Side chain by side chain: a nanobody against a PqqD family protein

Our target was an HPr-rel-A system PqqD family protein from Pseudomonadota, possibly a single domain of it, with this sequence: MRYRAAAPDTLLRRELDMLVAVFHRSSGITHLLASPAPEILETLAAGPLDRDELLARLGEAFELGDGGADALAARLDELVVAGLVEAEPIGAA

The site combined a largely hydrophobic strand with neighboring loops and helices. Our binder was a nanobody of 122 residues, which started as: EVQLVESGGGLVQPGRSLTLSCAASGFTLDNYFMGWYRQAPGKQRELVAAIEGGGRFYADSVKGRFTISRDNAKNSIYLQMNSLRPEDTALYYCALAISRTIIPVQGAGLYWGQGTQVTVSS

Structure prediction before any mutation:
């Protein structure tokens, strides 16, 4: 499964202390995001990644604490449900 | 079953204070993003304050006047509302996000309480 952030021109960001506000123009919904949701979006902004690539990129930021493949999968599912990330089957293109 | 019960609303004069309470049952608060929303007549429901772990959010219209807090022992969150204004008049809802890291300002896909009315009038 390969993951893609919503198109960058559809998202407006504002940092709010320990949270990030993201306005999704396509839906008209503003979401408040807690870590690691903003970091996942930022990492995907450069292009689509599969879970293992994304975990590797995030591993530097999360070596102190939480997560593993299962935790990342849960966070990605939440972002997909919110419409901020799209999931694509590998090899479908 | 998840239940959220709001209390503490009422009619108050401008400049006064109220404390809203939200008691939760059917889950433990410490793992979830929670918030207070309000809906004034003829307006959309808007996020007023939210709390998650170490993070707190306040809408610009209430920043400096309202404070969200959590008491895990009582499985409850609170909204302290100071210096109330007529424009704060609304039905206030406690909400639970089903996501640990995401809460929408417009409140789609959340668990809601029944609401408690706050009226600020001379």
């Amino acid at each position: 499964m390969r993951y893609r952030a919503a198109a960058p021109d559809t998202l407006l960001r504002r940092e709010l202390d320990m949270l990030v506000a993201v306005f999704h123009r396509s839906s008209g919904i503003t979401h408040l995001l807690a870590s690691p949701a903003p970091e996942i979006l930022e990492t995907l902004a450069a292009g689509p990644l599969d879970r293992d690539e994304l975990l590797a990129r995030l591993g530097e930021a999360f070596e102190l604490g939480d997560g593993g493949a299962d935790a990342l999968a849960a966070r990605l599912d939440e972002l997909v449900v919110a419409g901020l990330v799209e999931a694509e089957p590998i090899g479908a293109a | 079953e998840v239940q959220l019960v709001e209390s503490g609303g009422g009619l108050v004069q401008p400049g006064r204070s109220l404390t809203l309470s939200c008691a939760a049952s059917g889950f433990t608060l410490d793992n979830y993003f929670m918030g207070w929303y309000r809906q004034a007549p003829g307006k959309q429901r808007e996020l007023v304050a939210a709390i998650e772990g170490g993070g707190r959010f306040y809408a610009d219209s209430v920043k400096g006047r309202f404070t969200i807090s959590r008491d895990n022992a009582k499985n409850s969150i609170y909204l302290q509302m100071n210096s109330l204004r007529p424009e704060d008049t609304a039905l206030y809802y406690c909400a639970l996000a089903i996501s640990r890291t995401i809460i929408p300002v417009q409140g789609a896909g959340l668990y809601w309480g029944q609401g408690t009315q706050v009226t600020v009038s001379s």

I'll number residues sequentially along each chain, without an antibody scheme. The target's strand ran from Gly28 to Leu33. Its loops supplied Leu16, Met18, Leu19 and Ala34, and its helices supplied Ala37, Arg75, Glu78, Val81 and Ala82. Every structure and every effect on binding came from a computer model's view of the interface, with nothing measured. All mutations were in the binder, and each trial was built on and compared with the best design so far, the current lead.

The first trial changed glycine 54 to glutamine in CDR2 and threonine 101 to valine in CDR3. Predicted binding was reduced. Neither the starting design nor this variant could be placed reliably on the target, so I have no contacts to explain the difference. The starting design remained the current lead.

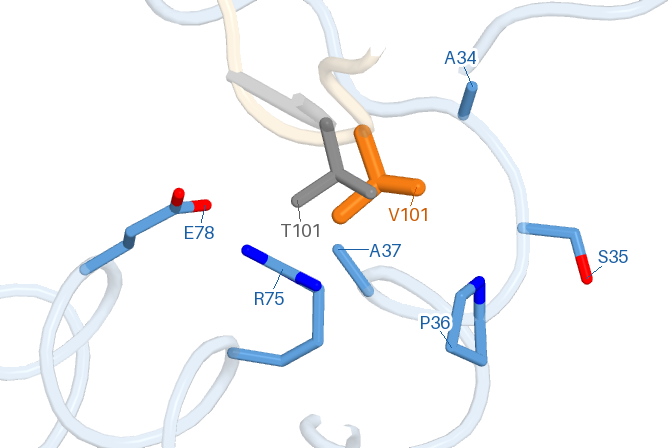
Threonine 101 to valine is shown with the old side chain in gray, the new one in orange, and target residues including Ala34, Arg75 and Glu78 in blue. Each close-up shows one of several predicted models, with close polar atoms joined by dashes; some don't hold up in repeat predictions, and the text doesn't count them.

Next came arginine 56 to isoleucine in CDR2 and alanine 108 to valine in CDR3. Computed binding went up sharply, and both mutations were carried forward. The nanobody now took a well-defined position, with Val108 resting against the target's Ile29 and Ile56 grazing the target's Leu19. Both mutations put more hydrophobic surface opposite hydrophobic target residues, a plausible reason for the gain, although we can't divide the credit.

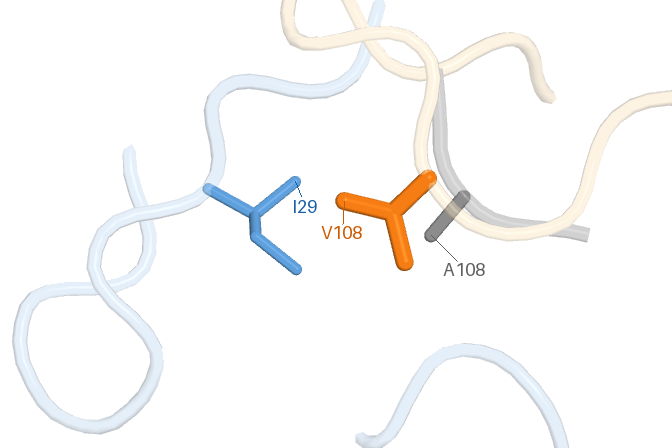
Alanine 108 to valine is shown beside the target's Ile29.

The third trial made two mutations in CDR2, alanine 50 to valine and glutamate 52 to leucine, and was predicted to impair binding. Position 50 only brushed the target's Leu32, before and after. Glu52 had leaned on the target's Ala34, and leucine extended that contact to Leu32 and Leu33. But the binder's Phe33 came away from the target's Leu19 and Leu32, and its framework residue Leu47 also lost Leu32. The added hydrophobic bulk may have displaced more useful packing nearby.

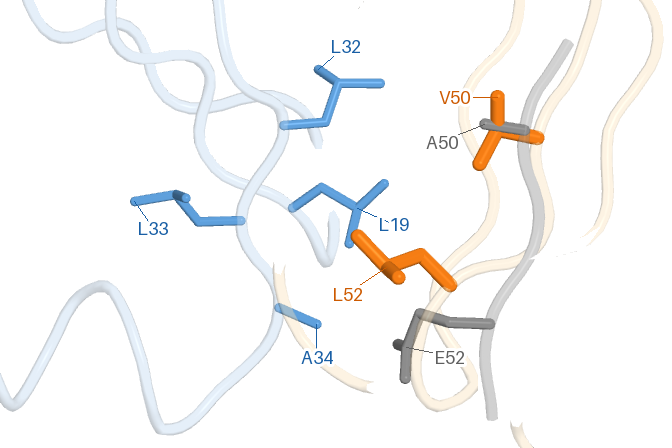
Glutamate 52 to leucine and alanine 50 to valine appear with the target's Leu19, Leu32, Leu33 and Ala34.

Then glutamate 52 to asparagine was tried alone. It was computed to be favorable and joined the current lead. The shorter, neutral side chain kept only a light touch on the target's Ala34, while the binder's Phe33 shifted its packing from the target's Leu32 to Ala34. My reading is that a modest polar residue here left room for that aromatic ring, though removing the charge could also have mattered.

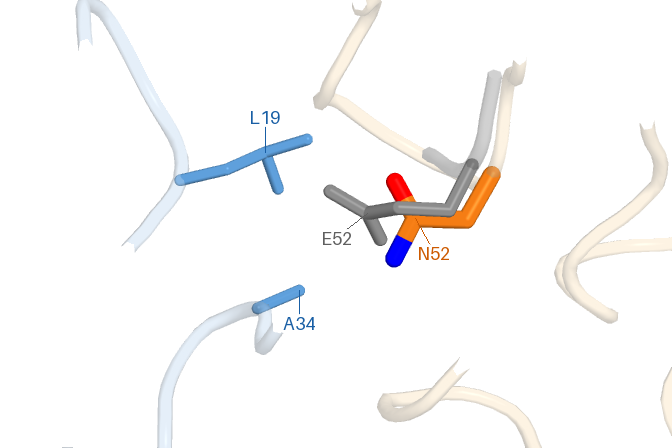
Glutamate 52 to asparagine is drawn with the target's Leu19 and Ala34.

The fifth trial paired phenylalanine 33 to isoleucine, in CDR1, with proline 104 to leucine, in CDR3. Predicted binding was greatly reduced, and the nanobody no longer had a dependable placement. Phe33 had lain against the target's Leu19 and Ala34, whereas Pro104 had merely skimmed the target's Ile29, Thr30 and His31. Losing the aromatic ring is a tempting explanation, but replacing a proline can reshape a loop too.

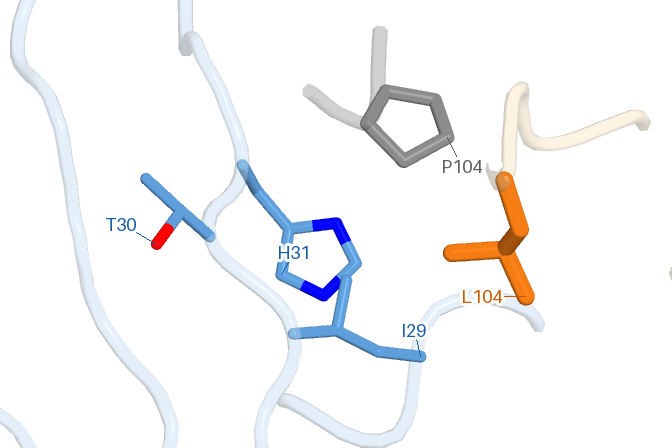
Proline 104 to leucine is overlaid on the earlier design's pose, beside the target's Ile29, Thr30 and His31.

With isoleucine 102 to glycine, in the middle of CDR3, computed binding went down. The isoleucine had bridged the target's strand and helix, contacting His31, Leu33, Glu78, Leu79 and Ala82. Glycine, with no side chain, hardly reached the target's Leu32 and Leu33. The binder's Thr101 gained hydrogen bonds to the target's Arg75 and Glu78, but these apparently could not make up for the vacated space.

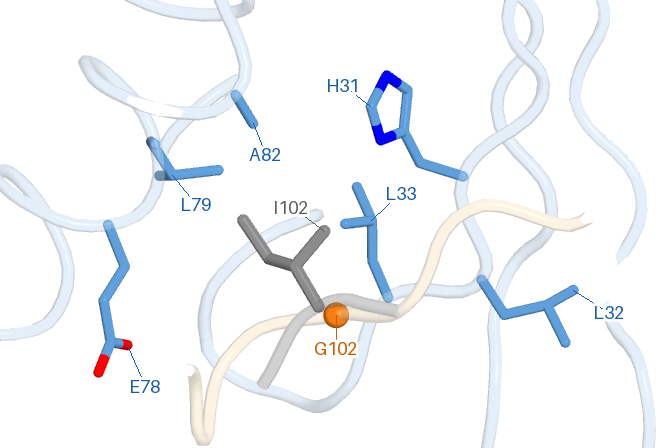
Isoleucine 102 to glycine is shown among the target's His31, Leu33, Glu78, Leu79 and Ala82.

The seventh trial combined threonine 101 to serine, proline 104 to serine and glutamine 106 to aspartate. The set was predicted to be advantageous, and all three were kept. Ser101 preserved threonine's hydrogen bonds to the target's Ala34 backbone and Glu78, gave up packing against Arg75, and added a bond from its own backbone to Glu78. Position 104 stayed in glancing contact with the strand. Asp106 retained glutamine's hydrogen bond to the target's Thr30 backbone, while letting go of Gly28 and Ile29. Closer engagement of Glu78 may explain the gain, but no mutation was isolated.

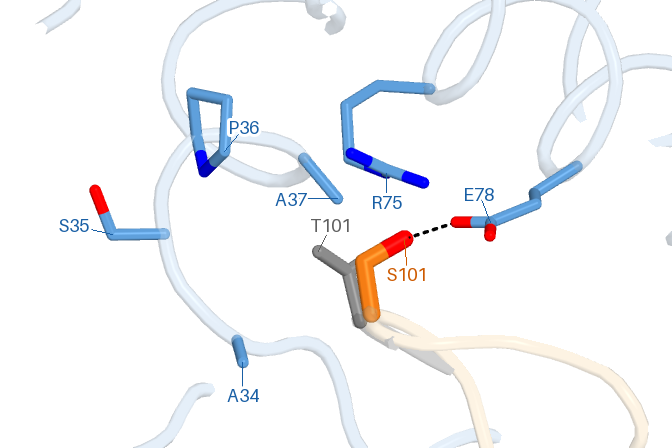
Threonine 101 to serine appears with target residues including Ala34, Arg75 and Glu78.

Another CDR3 trio followed: arginine 100 to tyrosine, serine 104 to threonine and aspartate 106 to isoleucine. Computed binding went down steeply. Tyrosine removed a positive charge close to the target's Arg75, yet kept the packing there and the backbone hydrogen bond to Glu78. Thr104 settled against the target's Ile29. Ile106, however, made no lasting contact, and its hydrocarbon side chain could not bond to the target's Thr30. That loss may have outweighed any relief of charge repulsion.

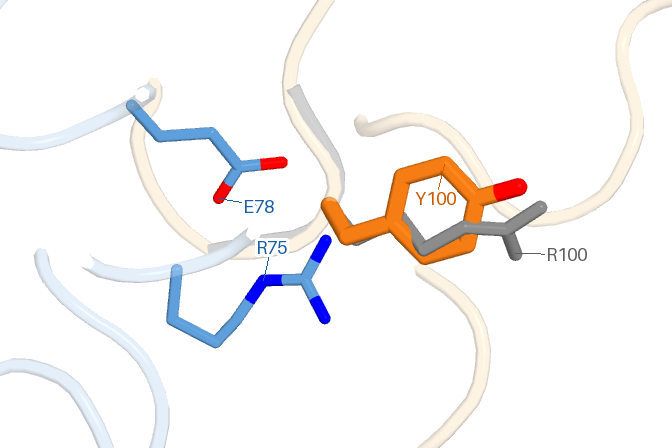
Arginine 100 to tyrosine is shown with the target's Arg75 and Glu78.

The ninth trial, aspartate 106 to leucine with valine 108 to isoleucine, was predicted to be severely damaging. Ile108 lay against the target's Ile29 as valine had, but Leu106 lost the hydrogen bond to the target's Thr30 and found no stable replacement. Two different hydrophobic residues at 106 had now accompanied large losses, which suggests that this position needed a hydrogen-bonding side chain.

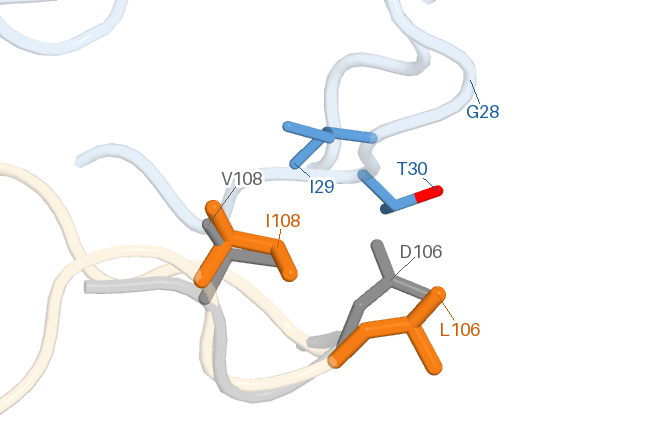
Aspartate 106 to leucine and valine 108 to isoleucine are drawn along the target's Gly28, Ile29 and Thr30.

Alanine 50 to valine was then paired with isoleucine 103 to methionine, and predicted binding was reduced. Met103 maintained the backbone pairing with the target's Leu32 but lost isoleucine's packing against it. Val50 now pressed on that leucine, while the binder's Leu47 left it and Asp106 lost its bond to the target's Thr30. A branched, strand-favoring isoleucine may have suited this spot better than flexible methionine, though Val50 had now appeared in two losing variants.

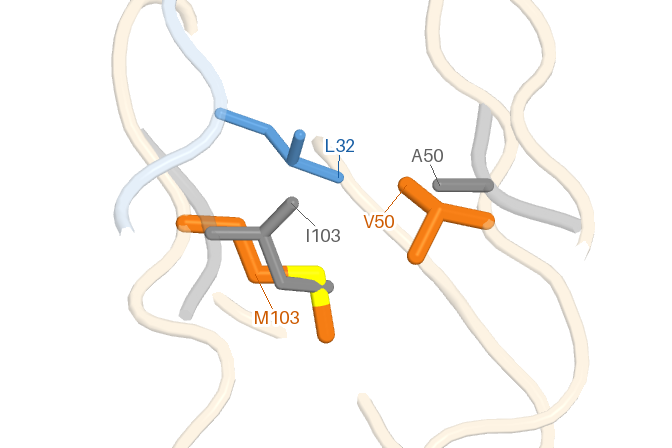
Isoleucine 103 to methionine and alanine 50 to valine are shown with the target's Leu32.

Serine 104 to asparagine, on its own, was computed to be unfavorable. Either residue only skimmed the target's Ile29, Thr30 and His31, so the differences lay elsewhere. The binder's Leu47, Asp106 and Val108 lost their respective contacts with the target's Leu32, Thr30 and Ile29. I'd infer that position 104 influenced how the loop lay along the strand, despite touching little itself.

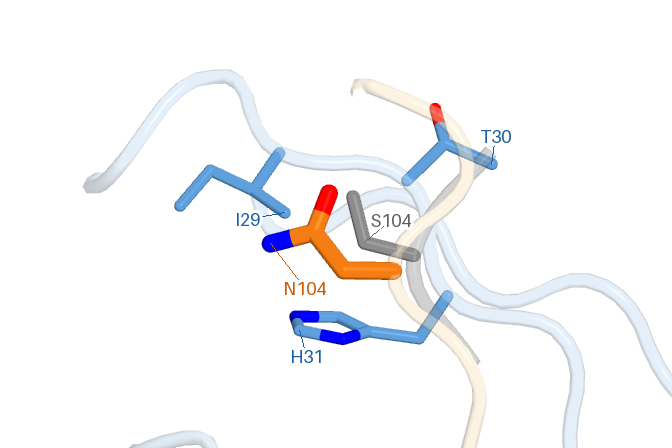
Serine 104 to asparagine appears beside the target's Ile29, Thr30 and His31.

The twelfth trial changed isoleucine 56 to tryptophan and isoleucine 102 to tryptophan. Predicted binding was improved, and this became the current lead. Where Ile56 had only grazed the target's Met18 and Leu19, Trp56 packed against Met18. Trp102 kept contact with the target's His31, Glu78 and Ala82, traded Leu33 and Leu79 for Val81, and hydrogen-bonded to the Glu78 backbone. Tryptophan offers reach, a broad face and a hydrogen bond donor, so either mutation could have helped.

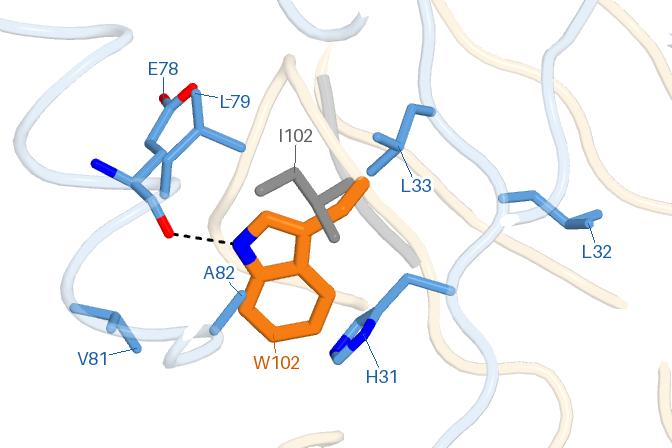
Isoleucine 102 to tryptophan is shown among target residues including His31, Glu78, Val81 and Ala82.

Next were asparagine 52 to arginine, tryptophan 56 to threonine and tryptophan 102 to valine, which together were predicted to impair binding heavily. Arg52 pressed against the target's Ala34, and Thr56 gave up the target's Met18 for a faint contact with Leu19. Val102 recovered the contacts isoleucine had made, without tryptophan's hydrogen bond. The binder's Leu47 and Val105 both stopped packing against the target's Leu32, suggesting a disturbance beyond the mutated positions.

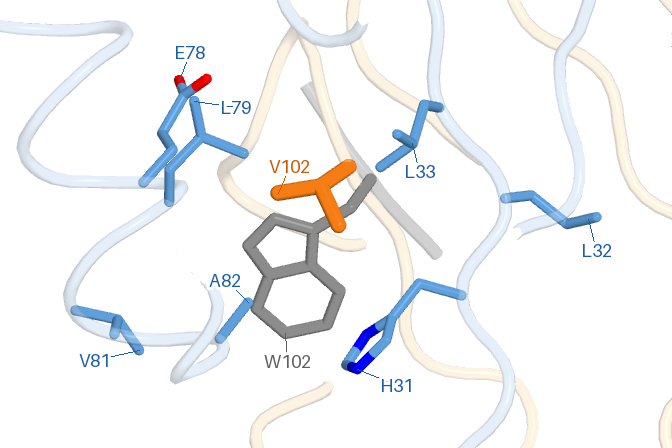
Tryptophan 102 to valine is drawn with target residues including His31, Leu33, Glu78, Leu79 and Ala82.

Arginine 100 to lysine left predicted binding essentially unchanged, and the current lead kept its arginine. Lysine likewise lay against the target's Arg75, with the same closeness of positive charges, and made the same backbone hydrogen bond to Glu78. One long, basic side chain seemed to serve as well as the other.

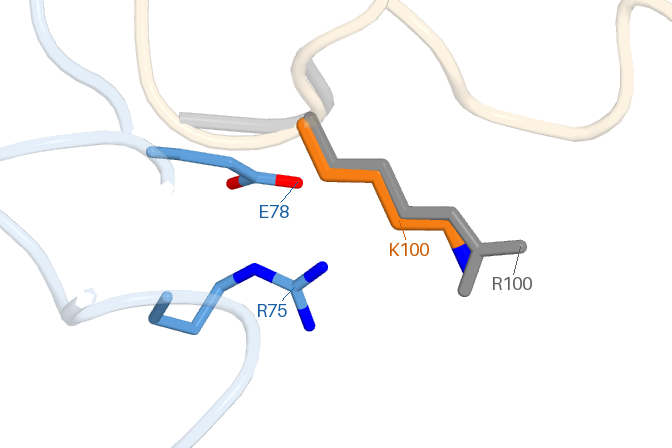
Arginine 100 to lysine appears with the target's Arg75 and Glu78.

The fifteenth trial brought together arginine 100 to aspartate, serine 101 to threonine and isoleucine 103 to glycine. Computed binding went down drastically, and the binder's position became uncertain. You might expect aspartate to attract the target's Arg75, but the replaced residues had also engaged the target's Glu78, Ala34 and Leu32. Glycine may have loosened the backbone pairing, although without a reliable structure that remains a guess.

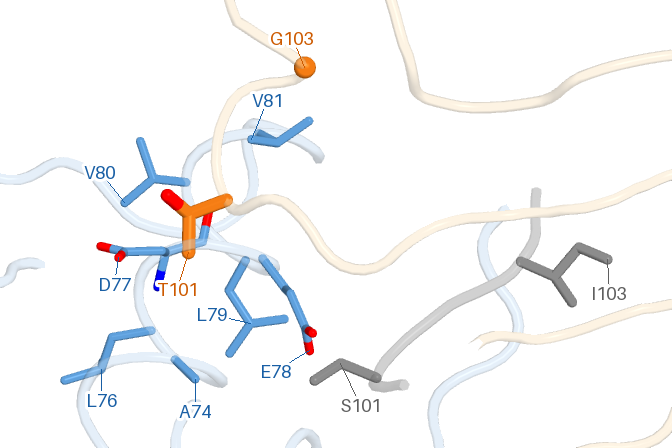
Serine 101 to threonine and isoleucine 103 to glycine are overlaid on the earlier design's pose, with target residues including Asp77, Glu78 and Val81.

Arginine 100 to lysine with serine 101 to asparagine was computed to be strongly unfavorable. Asn101 kept hydrogen bonds to the target's Ala34 and Glu78 and reached Ala37 and Arg75, but lost serine's backbone bond and packing with Glu78. Lys100 now scarcely met the target's Arg75 and Glu78. Since lysine alone was predicted to be tolerated, asparagine was the likely cause, perhaps wedging the loop away from the helix.

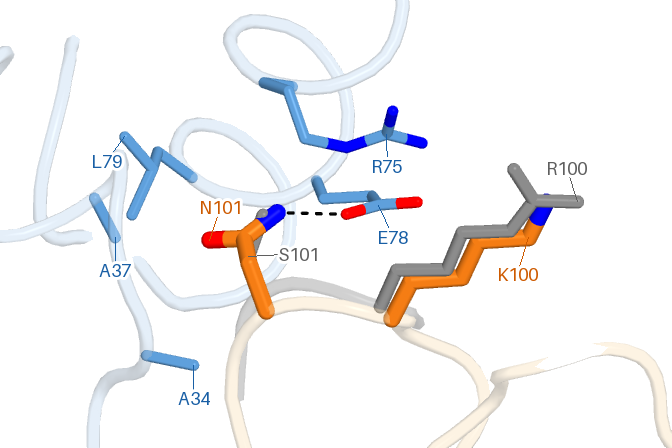
Serine 101 to asparagine and arginine 100 to lysine are shown with the target's Ala34, Ala37, Arg75 and Glu78.

Tryptophan 56 to threonine and tryptophan 102 to valine were then tried as a pair, and predicted binding was reduced. Thr56 again lost the target's Met18, while Val102 packed only against the target's His31 and Leu33, leaving the helix. The decline was smaller than when these mutations came with Arg52, which suggests that the long, charged residue there had carried its own cost.

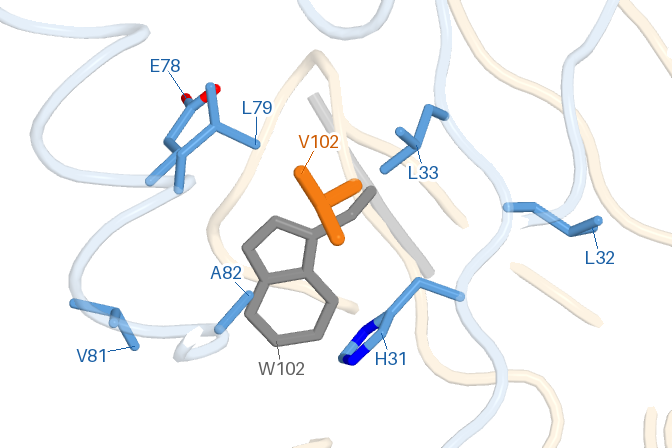
Tryptophan 102 to valine appears among target residues including His31, Leu33, Glu78 and Val81.

The eighteenth trial, arginine 100 to valine with valine 105 to tryptophan, was predicted to be highly damaging. Val100 retained contact with the target's Arg75 and Glu78. Trp105 kept valine's backbone pairing with the target's Thr30 and its packing against Thr30 and Leu32, and also reached Leu16. The binder's Lys63 even gained a salt bridge to the target's Asp17. These contacts don't explain the loss.

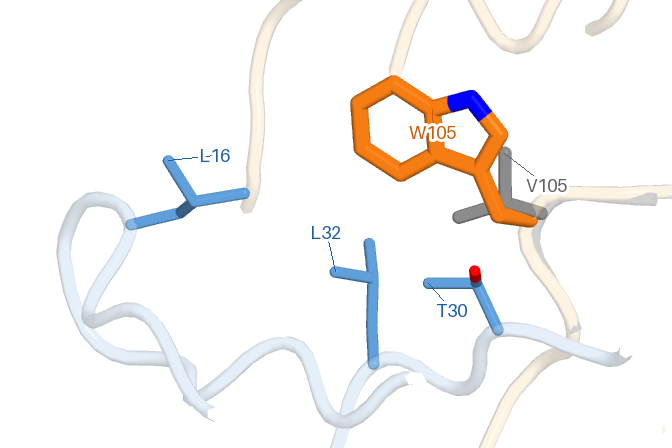
Valine 105 to tryptophan is shown with the target's Leu16, Thr30 and Leu32.

So the best design overall came from the twelfth trial, with a confidently modelled interface and predicted binding greatly improved over the start. It carried Asn52, Trp56, Ser101, Trp102, Ser104, Asp106 and Val108, in this sequence: EVQLVESGGGLVQPGRSLTLSCAASGFTLDNYFMGWYRQAPGKQRELVAAINGGGWFYADSVKGRFTISRDNAKNSIYLQMNSLRPEDTALYYCALAISRSWISVDGVGLYWGQGTQVTVSS

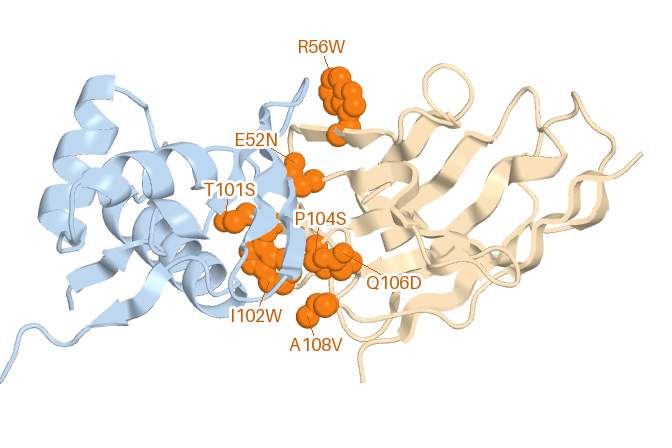
The whole complex is shown with the target in pale blue, the binder in pale orange, and the side chains that differ from the start as orange spheres.

What, then, did this target want from a binder? The predictions favored a CDR3 running along its strand, with the backbones of Ser101, Ile103 and Val105 paired to the target's Ala34, Leu32 and Thr30. They favored a small polar residue at binder position 101 to engage the target's Glu78, a large aromatic at 102 to span strand and helix, and a hydrogen-bonding side chain at 106 for the target's Thr30. Hydrophobic packing surrounded that core, with the binder's Phe33 on Leu19 and Ala34, its Trp56 on Met18, its Leu47 and Phe57 on Leu32, and its Val108 on Ile29.

The predictions also favored asparagine at binder position 52, serine over asparagine at 104, and arginine or lysine at 100, although other residues at 100 were tried only in combination. They argued against glycine at 102, asparagine at 101 and arginine at 52. Less directly, they argued against a hydrophobic residue at 106, extra bulk at 50 or 105, and replacing Phe33 or Ile103.